Mutations in a minibinder against a Paracoccaceae lipoprotein SmpA/OmlA domain-containing protein

Target, the lipoprotein SmpA/OmlA domain-containing protein: MNKIPRCLGLCAILSACGVSATDRDGFIRELPQEVIALAAPNQNLQAVKLPEDDNCYWYQHVGPVETTMLPLLSNRGRRICVQREA

Starting binder: QLMMLKSMIEKYGFIPSENTMIDYAEMELDKHKDLSPKAYKMAVKMAQKEIKKEYKEFRKAGGSAKKMKEIIDELSEFMDMLIKMIEEEANNQ

The two are predicted to dock like this:
């Protein structure tokens, strides 16, 4: 019987349909593959933000003393940045 | 490679910065570096100059996503020319 998928779909819509581009800590859920391709190694691509005020990517670095946000850099050492359509 | 940046514009509405375009172009040329390091170095300089010129035109035209997608198409053809230049120089060595 095909009724079960409809009920599950409706429940999913009510509980989780509004998945935002960021998680509750503000990290991007799906980093564009175009950005991943440019990023230099040894940067935490699982914890990346794109603040609206500077339009450049940042990643979380967990250090021995403190956790901080560092600029996401390309293999050439440039910051990876975009412009949002106005 | 540059054509991927069109997908980012269409999917997210994110227009790459000038430096991001330069990084992407250099990444594409890096695949051909060992064929002719001399031609590669010239191609990188030519790509940087062309991208800076096209980004200036992008700003003059109002900075629209449509204009940037047109620029990316033109740059993709320009990059193909640079890659052929590197390949031609490698064949003459």
């Amino acid at each position: 019987m095909n009724k079960i998928p409809r009920c599950l779909g409706l429940c999913a819509i009510l509980s989780a349909c509004g998945v935002s581009a960021t998680d509750r800590d503000g990290f991007i859920r799906e980093l564009p593959q175009e950005v991943i391709a440019l990023a230099a190694p040894n940067q935490n691509l699982q914890a990346v933000k794109l603040p609206e005020d500077d339009n450049c990517y940042w990643y979380q670095h967990v250090g021995p003393v403190e956790t901080t946000m560092l600029p996401l850099l390309s293999n050439r050492g440039r910051r990876i940045c975009v412009q949002r359509e106005a | 490679q540059l054509m991927m940046l069109k997908s980012m514009i269409e999917k997210y509405g994110f227009i790459p910065s000038e430096n991001t375009m330069i990084d992407y172009a250099e990444m594409e040329l890096d695949k051909h570096k060992d064929l002719s390091p001399k031609a590669y170095k010239m191609a990188v300089k030519m790509a940087q100059k062309e991208i800076k010129k096209e980004y200036k035109e992008f700003r003059k035209a109002g900075g629209s996503a449509k204009k940037m997608k047109e620029i990316i198409d033109e740059l993709s053809e320009f990059m193909d020319m640079l890659i052929k230049m590197i390949e031609e120089e490698a064949n003459n060595q």

All structures and binding outcomes described here were computed, and none was confirmed by experiment.

The first candidate carried D23F in the binder's second helix and showed a large loss in predicted affinity. Asp23 had rested against the target's Leu38, Ser74 and Arg78, with a hydrogen bond to Ser74 and a salt bridge to Arg78. The mutant could not be placed reliably on the target, perhaps because a bulky, uncharged ring can make neither polar interaction. The starting design remained the current lead.

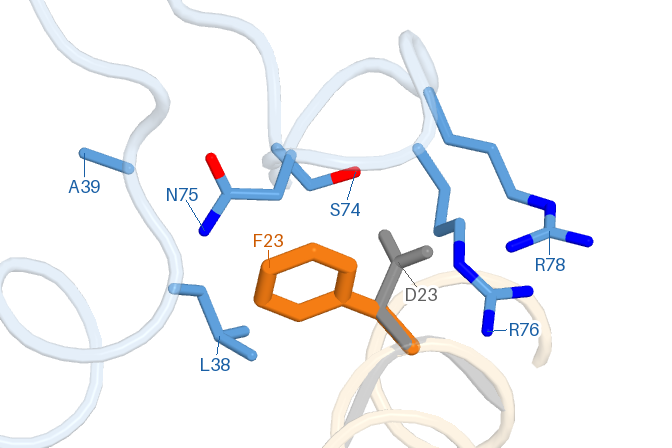
D23F, superimposed on the lead's pose near target Leu38, Ser74 and Arg78, with the old side chain gray, the new one orange and target residues blue. Throughout, dashed lines are the polar contacts of just the one model drawn; the text follows the consensus of the predictions, so the two can differ.

The Q48M candidate, mutated in the third helix, looked like a worse binder than the current lead in the prediction. Glutamine and methionine both only grazed the target's Arg78, so the contacts did not explain the decline. The mutation was dropped.

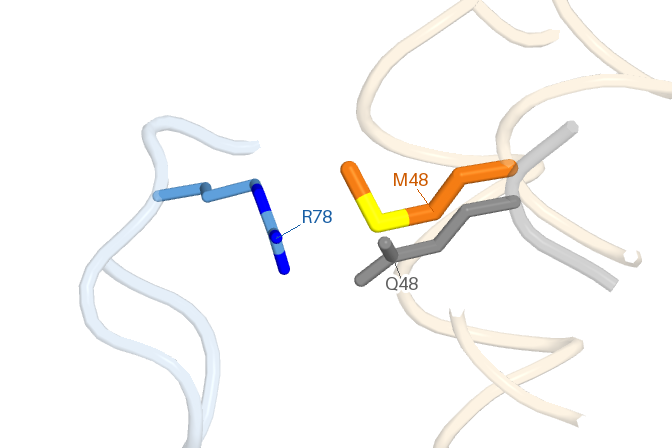
Q48M beside target Arg78.

With I15A and D23N, the binder was predicted to grip the target far worse. In the binder's strand, Ala15 kept the backbone hydrogen bond to target Gln83 but lacked isoleucine's side-chain packing there. Asn23 hydrogen-bonded to target Ser74 and Arg78 but, being neutral, formed no salt bridge. Either loss could have mattered, and neither mutation was kept.

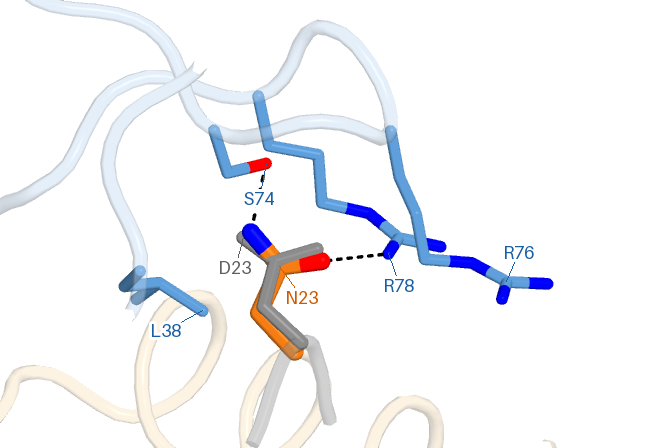
D23N with target Leu38, Ser74, Arg76 and Arg78.

F14M, in the binder's strand, gave essentially no change in predicted affinity. Phe14 had lain against the target's Leu50, Val82 and Arg84, and methionine retained the contacts with Leu50 and Val82. This largely hydrophobic patch apparently did not require an aromatic ring. The current lead stood.

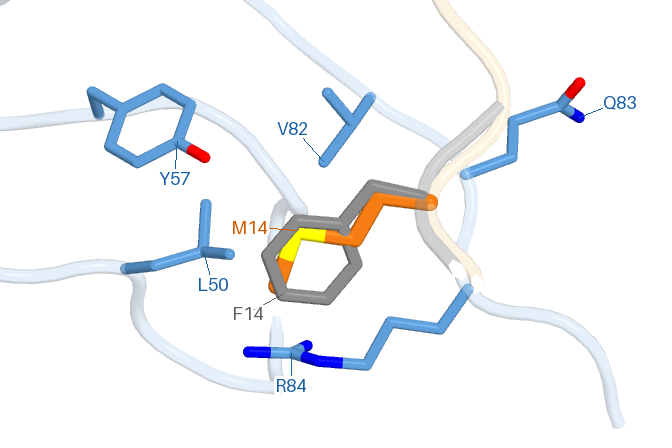
F14M with target Leu50, Val82 and Arg84.

The Q48W candidate was modelled as a worse binder than the current lead and was set aside. Tryptophan gave up glutamine's marginal contact with target Arg78. Elsewhere, binder Asp23 lost its packing with target Ser74 and Arg78, and binder Met27 left target Leu38 as binder Thr20 reached it. Both nonpolar replacements of Gln48 had fared worse, possibly through indirect effects on the second helix.

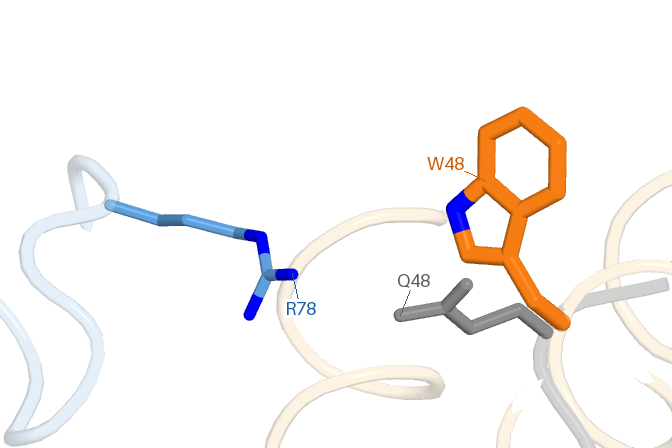
Q48W near target Arg78.

With I9L in the first helix, the binder was expected to grip the target about as well as before. Ile9 had made no consistent target contact, and leucine merely brushed target Glu85. Nearby, binder Met4 and Ser7 gained contacts with target Ala37 and Glu34, respectively, while binder Met8 lost target Pro32. This conservative exchange at the margin of the interface was not adopted.

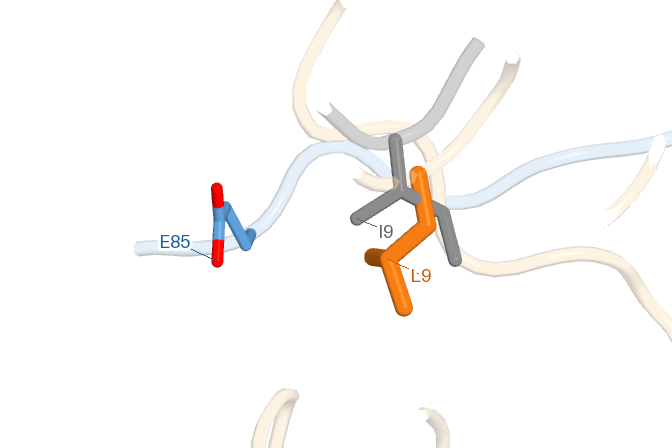
I9L near target Glu85.

S17V together with D23N produced a large loss in computed affinity. In the binder's strand, Ser17 had hydrogen-bonded to the backbone of target Cys81 through both its main chain and its hydroxyl. Valine touched target Cys81, Val82 and Gln83 but made neither bond, and Asn23 again lacked the salt bridge to target Arg78. The added packing apparently did not compensate for these polar losses, and the pair was discarded.

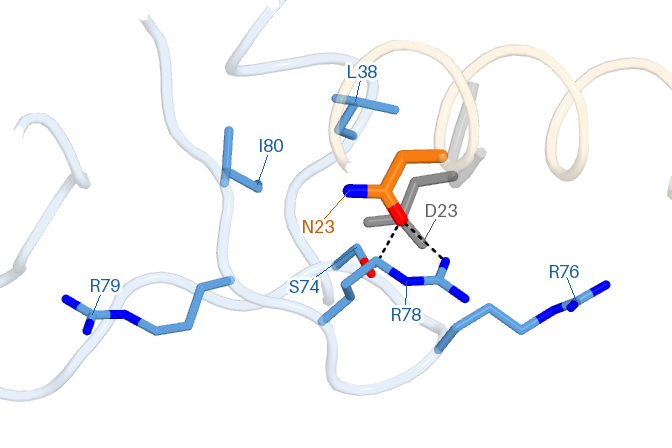
D23N with target Leu38, Ser74 and Arg78.

The I22E candidate, mutated in the second helix, looked like a weaker binder than the current lead when modelled. Isoleucine had only skimmed target Arg78, whereas glutamate formed a salt bridge with it. However, the packing of binder Asp23 shifted from Arg78 to target Arg76, and binder Met8 lost target Val82. The extra carboxylate may have disturbed an arginine already engaged by binder Asp23 and Glu26. It was not retained.

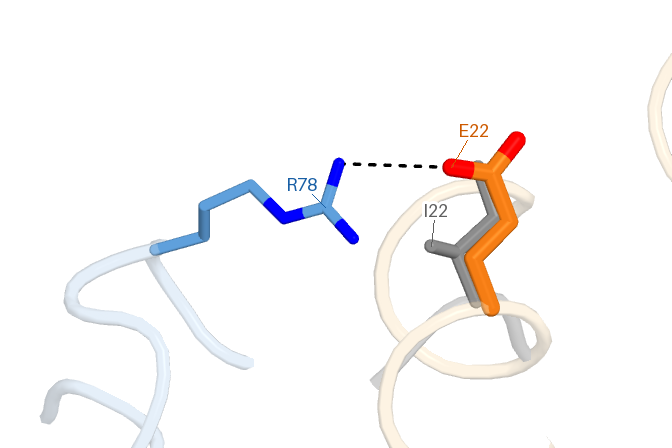
I22E beside target Arg78.

With D23Q and Y55S, the predicted grip on the target was worse. Gln23 kept the hydrogen bond to target Ser74 and added one to the backbone of target Arg79, but lost the Arg78 salt bridge and the contact with target Leu38. In the third helix, Ser55 gave up tyrosine's slight contact with target Gln83. The new hydrogen bond might explain why the decline was milder than with Asn23, although the accompanying mutations differed. The current lead was unchanged.

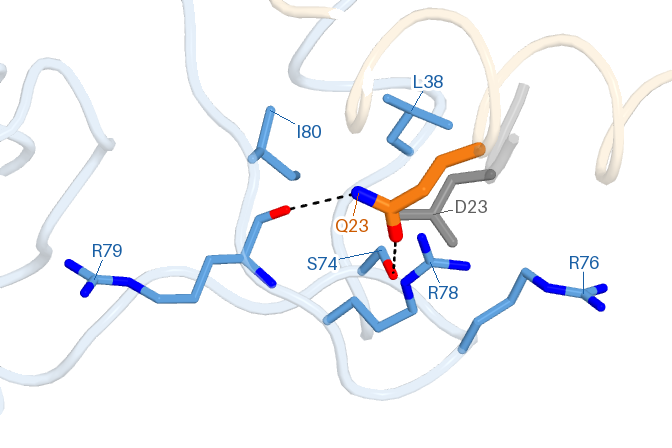
D23Q with target Leu38, Ser74, Arg78 and Arg79.

G13W, in the loop before the binder's strand, brought a loss in predicted affinity and was rejected. Gly13 had formed a backbone hydrogen bond with target Glu85, whereas tryptophan made only glancing contact with target Gln83, Arg84 and Glu85. Binder Ala65 exchanged its packing against Glu85 for a hydrogen bond. Glycine can adopt backbone angles unfavorable to other residues, and this loop may have relied on that freedom.

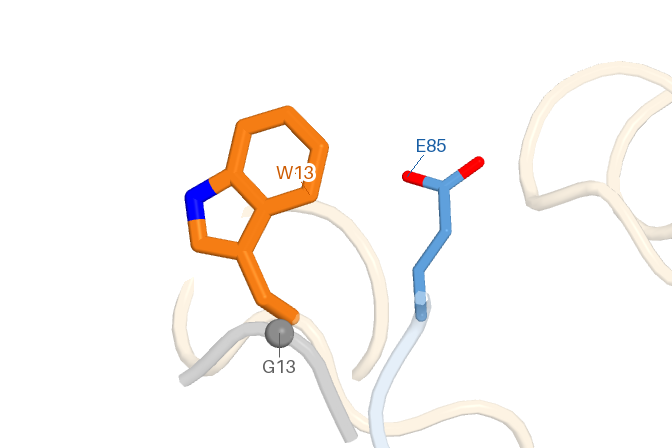
G13W near target Glu85.

The candidate with M8V and Y55L was predicted to be a worse binder than the current lead. In the first helix, Met8 had reached target Pro32, Glu34 and Val82, but the shorter valine touched only Glu34. Leu55, like tyrosine, just grazed target Gln83. Despite some new contacts elsewhere, the backbone hydrogen bonds from binder Gly13 to target Glu85 and from binder Ser17 to target Cys81 disappeared. Valine's short reach was a plausible but untested cause, and both mutations were dropped.

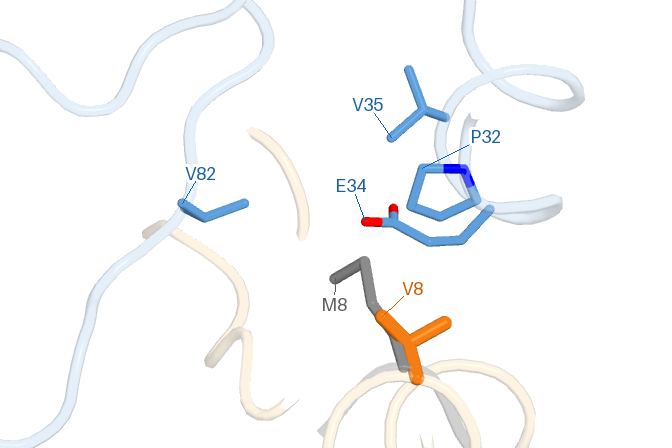
M8V with target Pro32, Glu34 and Val82.

With D23V and F58M, the binder's computed grip on the target was far worse, and no dependable binding arrangement emerged. Valine could not reproduce aspartate's polar bonds to target Ser74 and Arg78, while Phe58, in the third helix, had only lightly touched target Gln83. The resemblance to D23F pointed toward position 23, although F58M was not tested alone. Neither was carried forward.

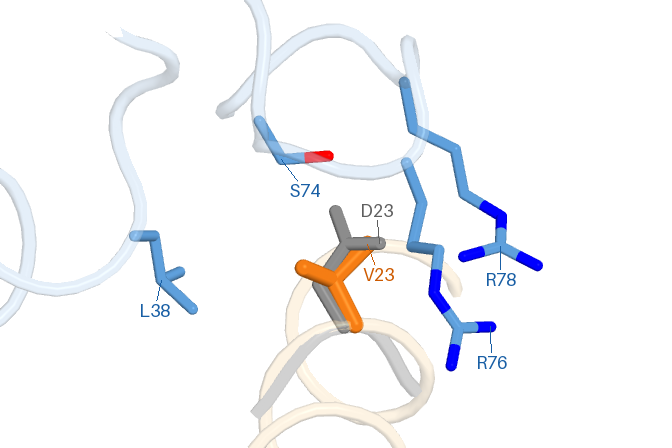
D23V, superimposed on the lead's pose, with target Leu38, Ser74, Arg76 and Arg78.

T20S combined with D23N gave a large drop in predicted affinity and was not kept. In the second helix, Ser20 preserved threonine's hydrogen bond to the backbone of target Cys81, while Asn23 once more replaced the salt bridge to target Arg78 with a hydrogen bond. Every candidate containing D23N had fared far worse, whatever the second mutation, suggesting that aspartate's charge mattered beyond its shape.

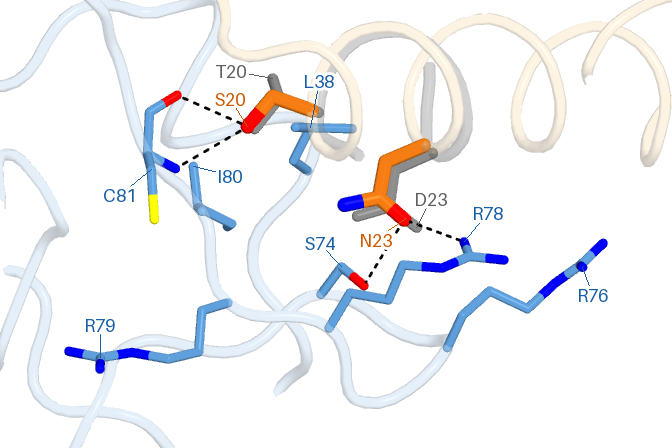
D23N and T20S with target Ser74, Arg78 and Cys81.

The G13Y candidate looked, in the model, like a poorer binder than the current lead. Like tryptophan, tyrosine lost glycine's backbone hydrogen bond to target Glu85 and only brushed target Gln83, Arg84 and Glu85. Binder Met8 also lost target Pro32 and Val82. This supported the inference that the loop accommodated large side chains poorly, and glycine was retained.

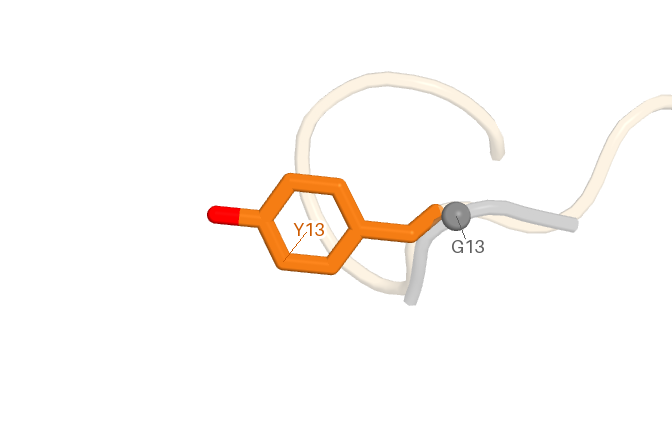
G13Y, with no target residue close enough to be drawn.

With F14L, the binder was predicted to grip the target better, and this candidate became the current lead. Leucine kept phenylalanine's contacts with target Leu50, Val82 and Arg84, including the Arg84 contact that methionine had missed, while binder Met8 lost target Val82. A compact, branched side chain may have fitted the patch more comfortably, but the contacts alone did not account for the gain.

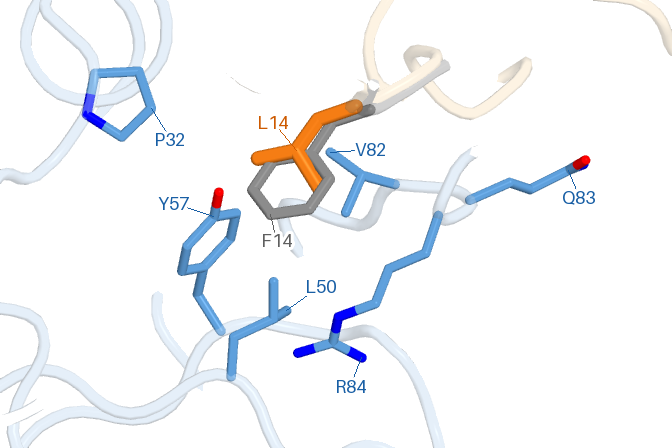
F14L with target Leu50, Val82 and Arg84.

M8L and T20V, added to the F14L lead, gave a gain in predicted affinity, and both were kept. Leu8 maintained contact with target Pro32 and Glu34, though without Met8's backbone hydrogen bond to Glu34. Val20 traded threonine's hydrogen bond to target Cys81 for packing against target Leu38 and Ile80. Binder Lys11 regained a salt bridge with target Glu30, while binder Met27 lost target Ala37 and Leu38. Covering a hydrophobic patch with valine plausibly helped, but neither mutation was tested separately.

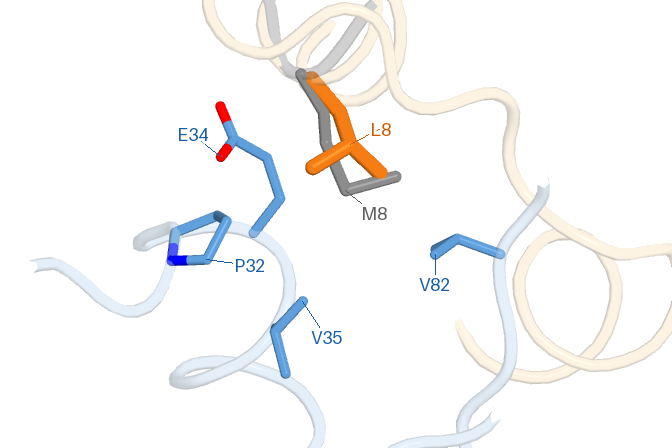
M8L with target Pro32, Glu34 and Val82.

The best design overall therefore carried M8L, F14L and T20V. It was predicted to bind far better than the starting design, with a confidently modelled interface.

Final binder: QLMMLKSLIEKYGLIPSENVMIDYAEMELDKHKDLSPKAYKMAVKMAQKEIKKEYKEFRKAGGSAKKMKEIIDELSEFMDMLIKMIEEEANNQ

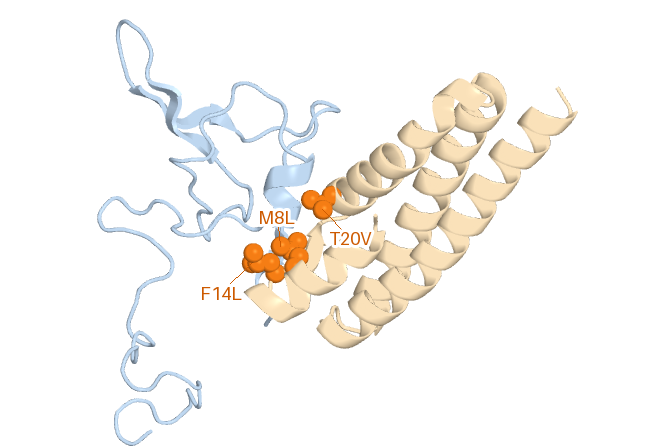
The whole final complex, with the target pale blue, the binder pale orange and side chains that differ from the start shown as orange spheres.

Taken together, the predictions favored a binder that paired its backbone with target Cys81, Gln83 and Glu85 through Ser17, Ile15 and Gly13. They favored aspartate at binder position 23, facing target Ser74 and Arg78, alongside binder Glu26 and Asp30 at target Arg76, and binder Lys11 at target Glu30. Medium-sized aliphatic side chains suited the nonpolar patches: leucine at binder position 14 against target Val82 and Arg84 and, as a pair, leucine at 8 against target Pro32 and Glu34 with valine at 20 against target Leu38 and Ile80. The predictions disfavored neutral replacements of Asp23, aromatic residues in place of Gly13, an extra acid at binder position 22, and methionine or tryptophan at 48. Ala15, Val17 and Val8 also appeared in binders predicted to be weaker, but only alongside other mutations.